The starting design is a 67-residue minibinder against a nuclear transport factor 2 family protein from Actinomycetes.

Target sequence: MSTATGTRLQQVLDTGELTALVHRLGACLDEGRFDDLPDLLTEDATARTPGGTARGRDAVVAQARHNHGPDQRFQHVITDVLTAVSGDRARIRANVVLHVAPADPPAGPPPAPVSSMGGLYGFDAARTTDGWRLAGVEVTPLWRADARTARRVG

Starting design: GYYDFDGDEELYRLFARFFGDETARKLYEEFLKNRDNPEYMARLRDFLKKNLSEDEVQTFMILFALI

The predicted pose of the binder on its target:
Amino acid sequence: MSTATGTRLQQVLDTGELTALVHRLGACLDEGRFDDLPDLLTEDATARTPGGTARGRDAVVAQARHNHGPDQRFQHVITDVLTAVSGDRARIRANVVLHVAPADPPAGPPPAPVSSMGGLYGFDAARTTDGWRLAGVEVTPLWRADARTARRVG
Amino acid sequence: GYYDFDGDEELYRLFARFFGDETARKLYEEFLKNRDNPEYMARLRDFLKKNLSEDEVQTFMILFALI
């Protein structure tokens, strides 16, 4: 195996693992699997959002739990994942479209409203002895659409 | 560019829309002082759920739920 081939293989493996971390984060949030989140994060992980900055793995998990209650359904549709690896660190950017609806909507018309928000994820990742882990996330909201409240904004 | 939408300003606008300008100013000032405090943020979220309809809460919560 040539050195160029070995380097390309390692790039594919790293990209695959980093991409899987991002999608596993989204699945954990959508499915309420907050006890699985620590396995995706470094001990000193941070999350910067409009709601503030959570510092440390436990704080990030607590923030996610408070933001994703059982009274609503969430779907984080994550696409366009791009990675840049430098040694034992990586940057990841992805698009997210978050859809939110009531978990137990009233029967009858009109249908339960779906709200949507588009955003940009920026992740920092670190290679640990147990593999890649997310060390930071910054979320930048870019747009919103609310089926019931869109006309009242403005 | 892609920073034209500002999540902090959107939060202020939502406070003003649902609670009026005077109350929004007080809520937003407390938010800016305390937003890195997880106990404060939990209380703020509970406050919103207690005082707003389901539709109005959904409008707020989506801003917080990107992560």

The binder's fourth helix and C-terminus lie against the target's strands, with binder I62, L63, L66 and I67 in a largely hydrophobic site. Near the other end of the chain, binder F5 rests on target P141 and L142, and binder E10 forms a salt bridge with target R144.

Every structure and binding outcome here is a computer prediction, not a measurement. Each design adds mutations to the parent, the best binder so far, and replaces it only if predicted to bind better.

## Design 1

What does Y2F/L66E/I67F do to the starting design?

Prediction: The combination is computed to be strongly unfavorable, and no reliable pose emerges. In the parent, binder L66 nestles among target L98, M117, V139 and P141, where a charged glutamate probably fits poorly. Phenylalanine may also crowd the neighboring site of binder I67.

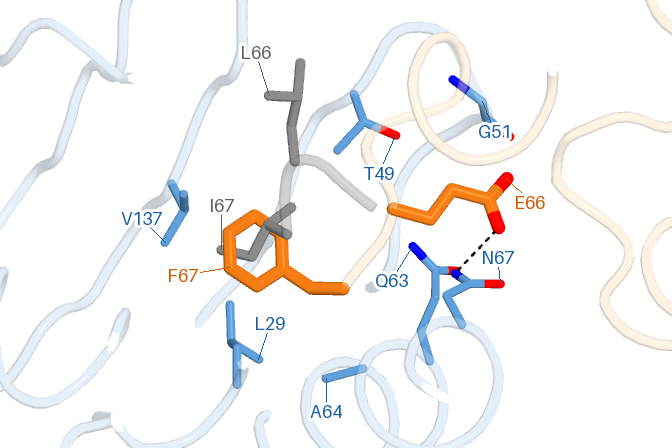
I67F and L66E near target L29, T49 and V137, with old side chains gray, new ones orange and target residues blue. Throughout, dashed lines are the polar contacts of just the one model drawn; the text counts only contacts that most of the models share.

## Design 2

How does G7L/R35Q/L66R fare?

Prediction: It is computed to be highly unfavorable, with the binder's placement uncertain. Arginine brings a positive charge to the greasy surroundings of binder L66, a likely mismatch, though the two other mutations could contribute.

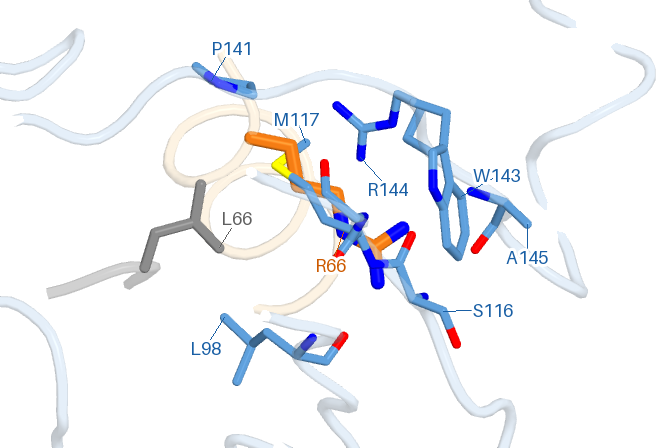
L66R laid onto the parent's pose, near target L98, M117 and P141.

## Design 3

What happens with F31L/D36G/I67A?

Prediction: The computed effect is very unfavorable, and the complex cannot be modelled reliably. Binder I67 touches target L25, T49, V137 and V139, and alanine would probably leave a gap. Binder F31 and D36 also hold contacts at stake, with target G51 and the T53 backbone.

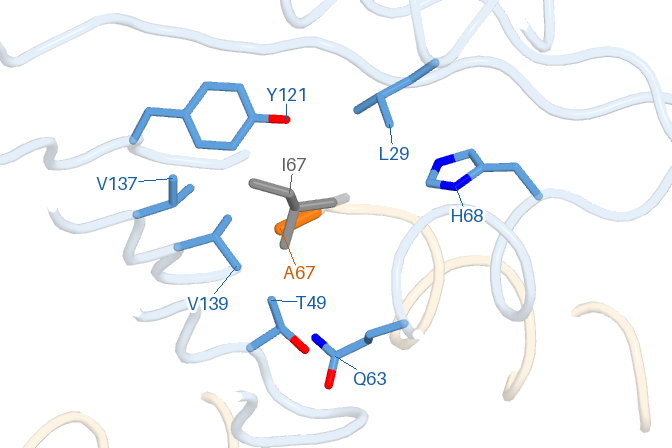
I67A near target T49, V137 and V139.

## Design 4

And R45I/L66G?

Prediction: This pair is computed to be strongly unfavorable, without a dependable pose. Isoleucine cannot make binder R45's hydrogen bond to target N67. Glycine removes L66's hydrophobic side chain and tends to loosen helices, plausibly the larger cost.

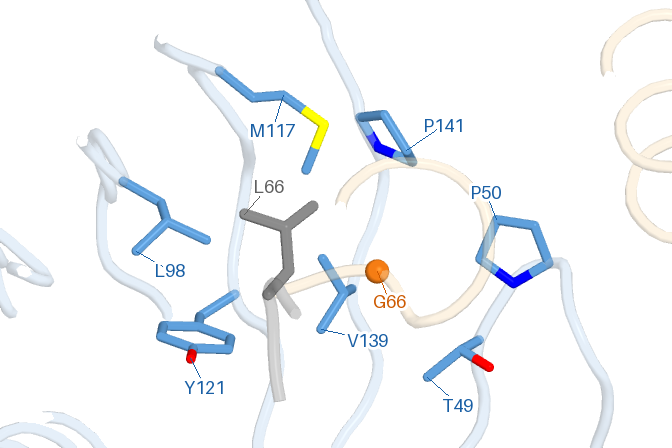
L66G near target L98, M117, V139 and P141.

## Design 5

What comes of D8F/E10H/I62M?

Prediction: A sharply unfavorable result is computed, and the binding mode is unresolved. Histidine gives up the negative charge that pairs binder E10 with target R144. Methionine replaces branched I62, which sits on target L98, V100 and M117, with a longer, floppier chain. Either could matter.

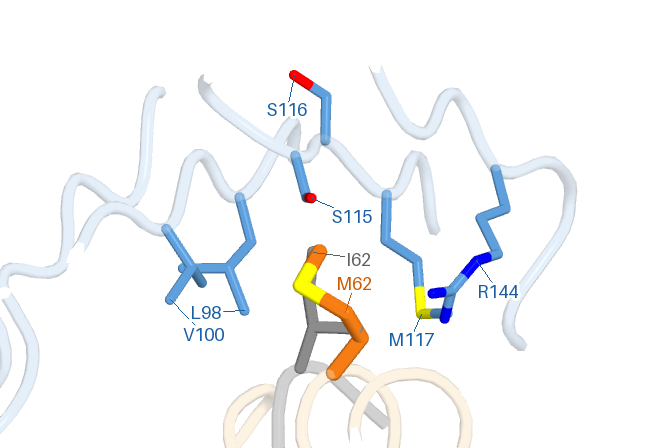
I62M near target L98, V100 and M117.

## Design 6

How does the binder take D8W/D36T/A65R?

Prediction: Together they are computed to be very unfavorable, yielding no trustworthy complex. Binder A65 tucks against target H68 and F74 while its backbone hydrogen bonds to target H68 and H76. Such a close approach probably leaves little room for arginine.

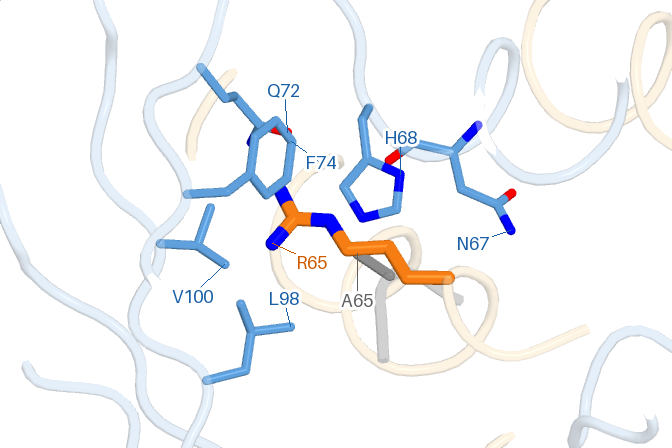
A65R laid onto the parent's pose, near target H68 and F74.

## Design 7

What about E10Q/R17K/A65I?

Prediction: This set is computed to be strongly unfavorable, again with an uncertain pose. Isoleucine is uncharged, so size may be the problem at binder position 65. However, E10Q also removes the charge facing target R144.

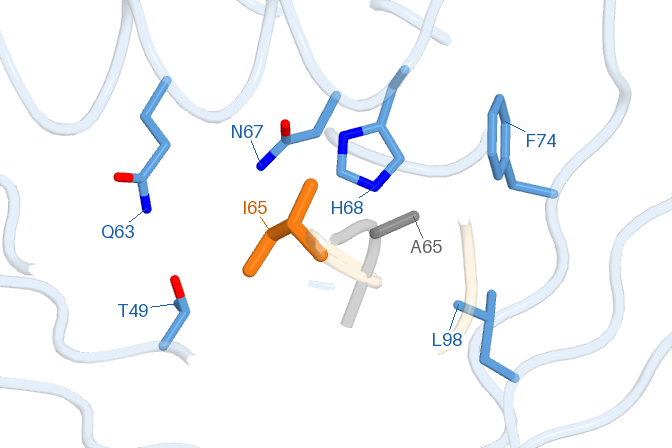
A65I laid onto the parent's pose, near target H68, F74 and L98.

## Design 8

Where does Y2K/I67A land?

Prediction: It is computed to be unfavorable, though less so than design 3, and its pose is unreliable. Binder Y2 has no consistent target contact in the parent, so suspicion falls on the shortened side chain at position 67.

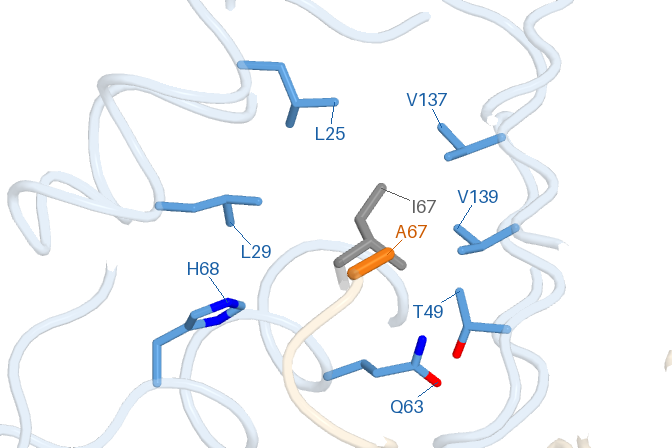
I67A near target L25, T49 and V137.

## Design 9

What is the effect of A42T/M61L?

Prediction: The pair is computed to be about neutral, and the parent stays. Binder T42 only grazes target H66, where alanine sat closer, and position 61 remains peripheral. Binder Q58 trades its hydrogen bond to the target V100 backbone for one to Q72, so gains and losses may cancel.

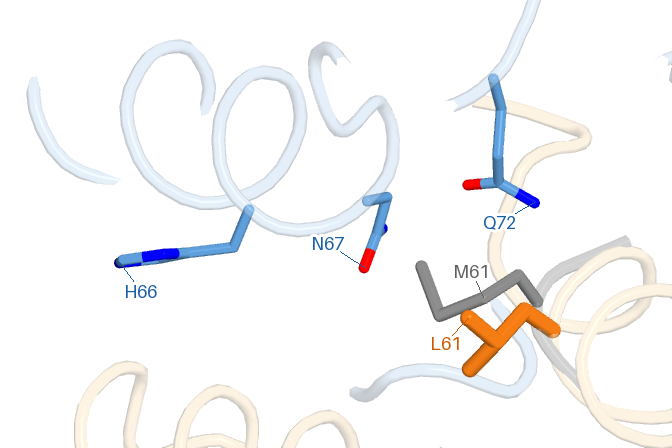
M61L near target H66, N67 and Q72.

## Design 10

How does Y2S/L66G compare?

Prediction: The outcome is computed to be highly unfavorable, with no settled binding mode. Since binder Y2 has little to do with the target in the parent, losing the leucine is the likelier cause.

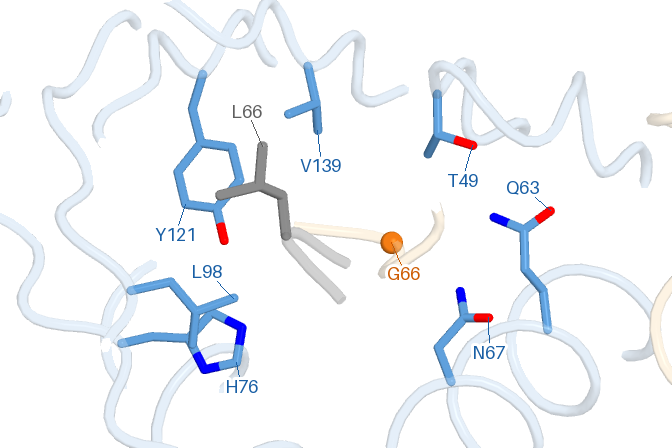
L66G laid onto the parent's pose, near target L98, Y121 and V139.

## Design 11

What follows from Y3E/F64Y/I67V?

Prediction: These mutations are computed to be strongly unfavorable, leaving the pose in doubt. Binder F64 lies on target G51, where an added hydroxyl may be awkward, and valine would fill less of I67's site. Their effects cannot be separated.

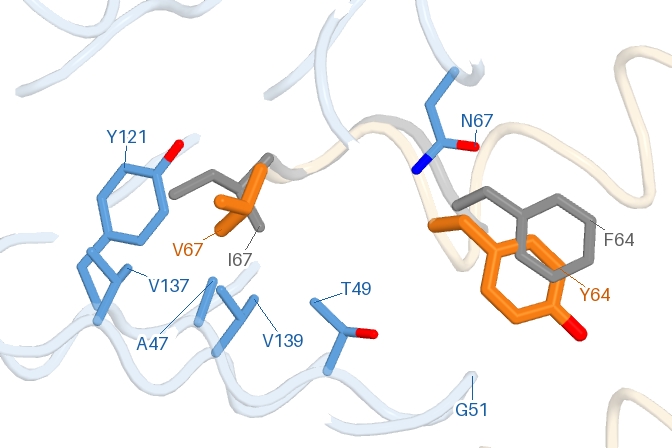
I67V and F64Y near target T49, G51 and V137.

## Design 12

What does F31L/T59R/L66G bring?

Prediction: The trio is computed to be unfavorable. Binder G66 keeps the backbone hydrogen bond to target Y121 but loses all of leucine's packing, and L31 slips away from target G51. Binder R59 gains a salt bridge with target D146, which may explain a milder setback than in designs 4 and 10.

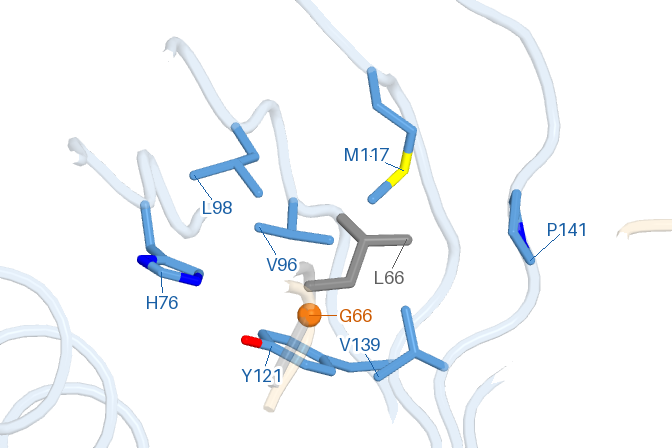
L66G near target L98, M117, Y121 and V139.

## Design 13

How does R45I/Q58R/I62V turn out?

Prediction: It is computed to be favorable, and all three mutations pass into the new parent. Binder R58 gives up glutamine's hydrogen bonds to target V100, P113 and S115, but forms one to Q72 and extends its packing to A101 and P102. That longer reach may drive the gain, although it is not tested alone. Binder V62 keeps isoleucine's partners, while I45 loses the hydrogen bond to target N67.

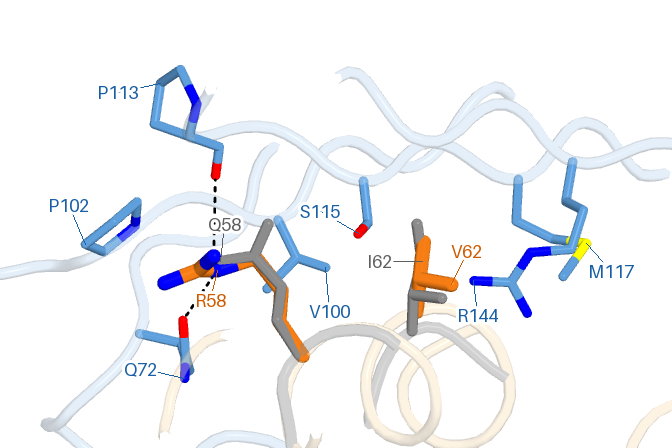
Q58R and I62V near target Q72, V100, P102 and M117.

## Design 14

What does V62I/L66M/I67L do to this parent?

Prediction: The computed change is strongly unfavorable. Binder I62 meets the same target residues as valine, M66 loses target P141, and L67 adds target L25 and L29. Methionine may match the site less well than leucine, but these modest shifts hardly explain so large a drop.

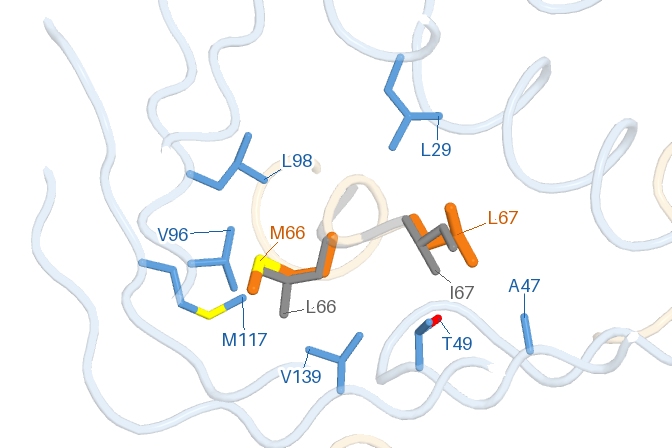
I67L and L66M near target L29, T49, L98 and M117.

## Design 15

What happens with E10H/A65E?

Prediction: This pair is computed to be very unfavorable, and no convincing pose is found. Glutamate is yet another larger residue in binder A65's snug spot beside target H68 and F74. As in design 7, the salt bridge to target R144 is sacrificed too, so blame is uncertain.

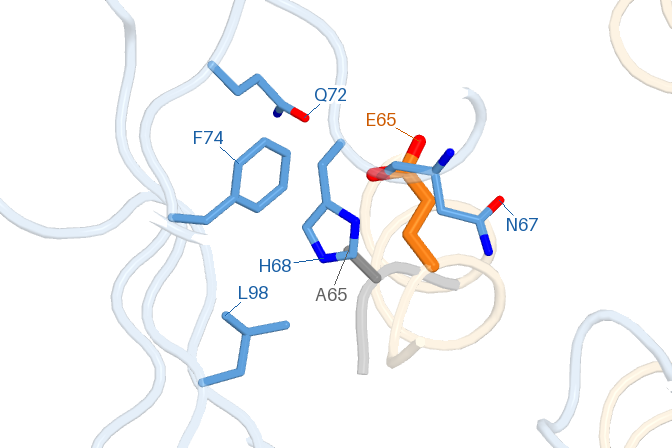
A65E near target N67, H68 and F74.

## Design 16

How does P38G/I67L fare?

Prediction: The pair is computed to be strongly favorable and becomes the parent. Binder L67 keeps isoleucine's contacts with target T49, V137 and N67 and also reaches L29, so leucine's shape may suit this hydrophobic recess. Binder position 38 only skims the target, but glycine could let the third helix settle differently. Because I67L also appears in design 14, its benefit may depend on the accompanying residues.

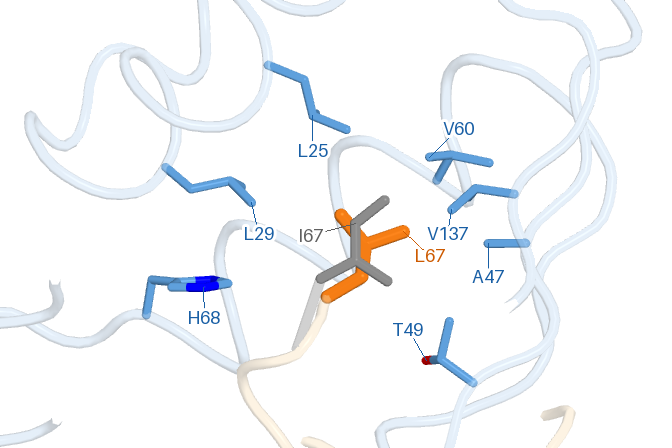
I67L near target L29, T49 and V137.

## Design 17

What comes of D46A/L66G?

Prediction: A highly unfavorable effect is computed, with the binder's position unclear. Binder D46 makes no lasting target contact in the parent, which again points toward the missing leucine.

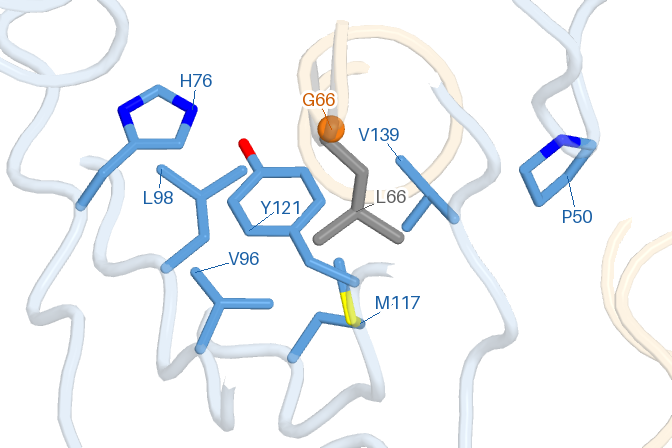
L66G near target L98, M117 and V139.

## Design 18

And R17E/L66G?

Prediction: This design is computed to be strongly unfavorable. Binder position 17 stays off the interface. Binder G66 retains its backbone hydrogen bond to target Y121 but no longer touches L98, M117, V139 or P141, suggesting that the bond cannot stand in for hydrophobic packing.

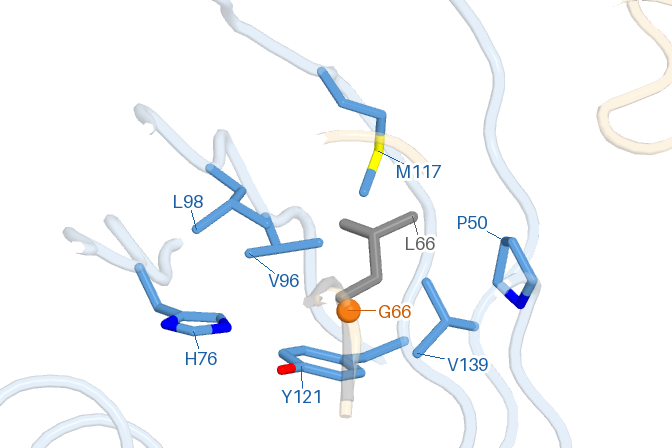
L66G near target L98, M117, Y121 and V139.

## Design 19

What is the effect of F5L/L14Y/A42S?

Prediction: The set is computed to be very unfavorable, and its pose cannot be trusted. In the parent, binder F5 spreads across target M117 and P141 through R144, a patch that leucine may cover less well. The bulkier Y14 or polar S42 could also contribute.

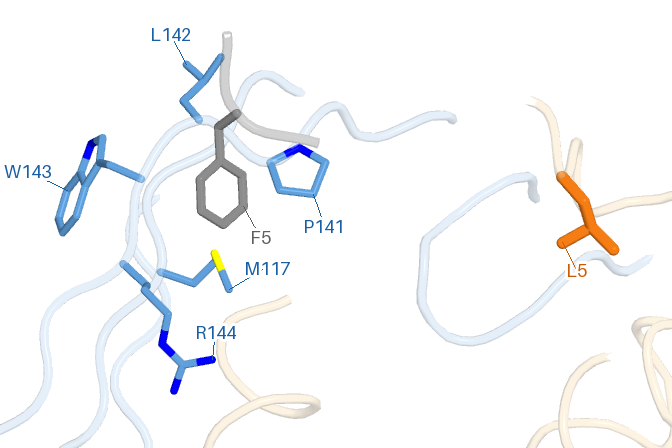
F5L laid onto the parent's pose, near target M117, P141, L142 and R144.

## The best design

Design 16 is the best overall, carrying P38G/R45I/Q58R/I62V/I67L. It is predicted to bind far better than the starting design, with a confidently modelled interface.

Final sequence: GYYDFDGDEELYRLFARFFGDETARKLYEEFLKNRDNGEYMARLIDFLKKNLSEDEVRTFMVLFALL

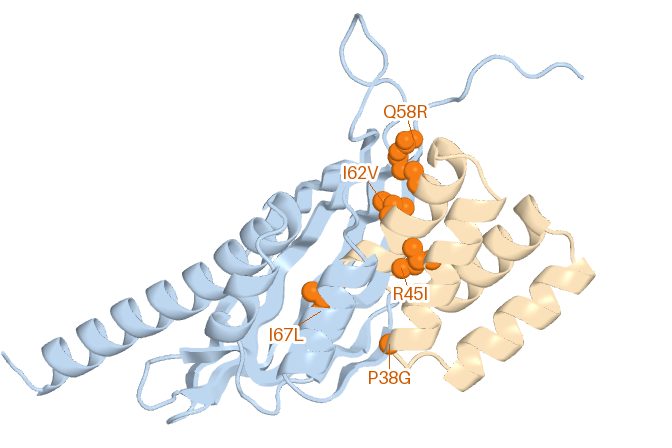
The final complex, with the target pale blue, the binder pale orange and side chains that differ from the start as orange spheres.

## What this target wants

The predictions favor a closely fitted hydrophobic C-terminus, though mutations always come in groups, so each preference is an inference. Leucine at binder position 66 covers target L98, M117, V139 and P141, and every design with glycine, methionine or a charge there does worse. Position 67 seems to want a medium aliphatic side chain, with leucine reaching target L29 in the best design. Position 65 appears to need something as small as alanine, with its backbone close to target H68 and H76.

Around that core, the favored binder has valine at 62 and leucine at 63 against target M117, and arginine at 58 reaching target Q72 and P102. Phenylalanine at 5 and glutamate at 10 hold the stretch from target P141 to R144.

The predictions argue against burying charge at 66, shrinking 66 or 67, enlarging 65 and giving up the salt bridge to target R144.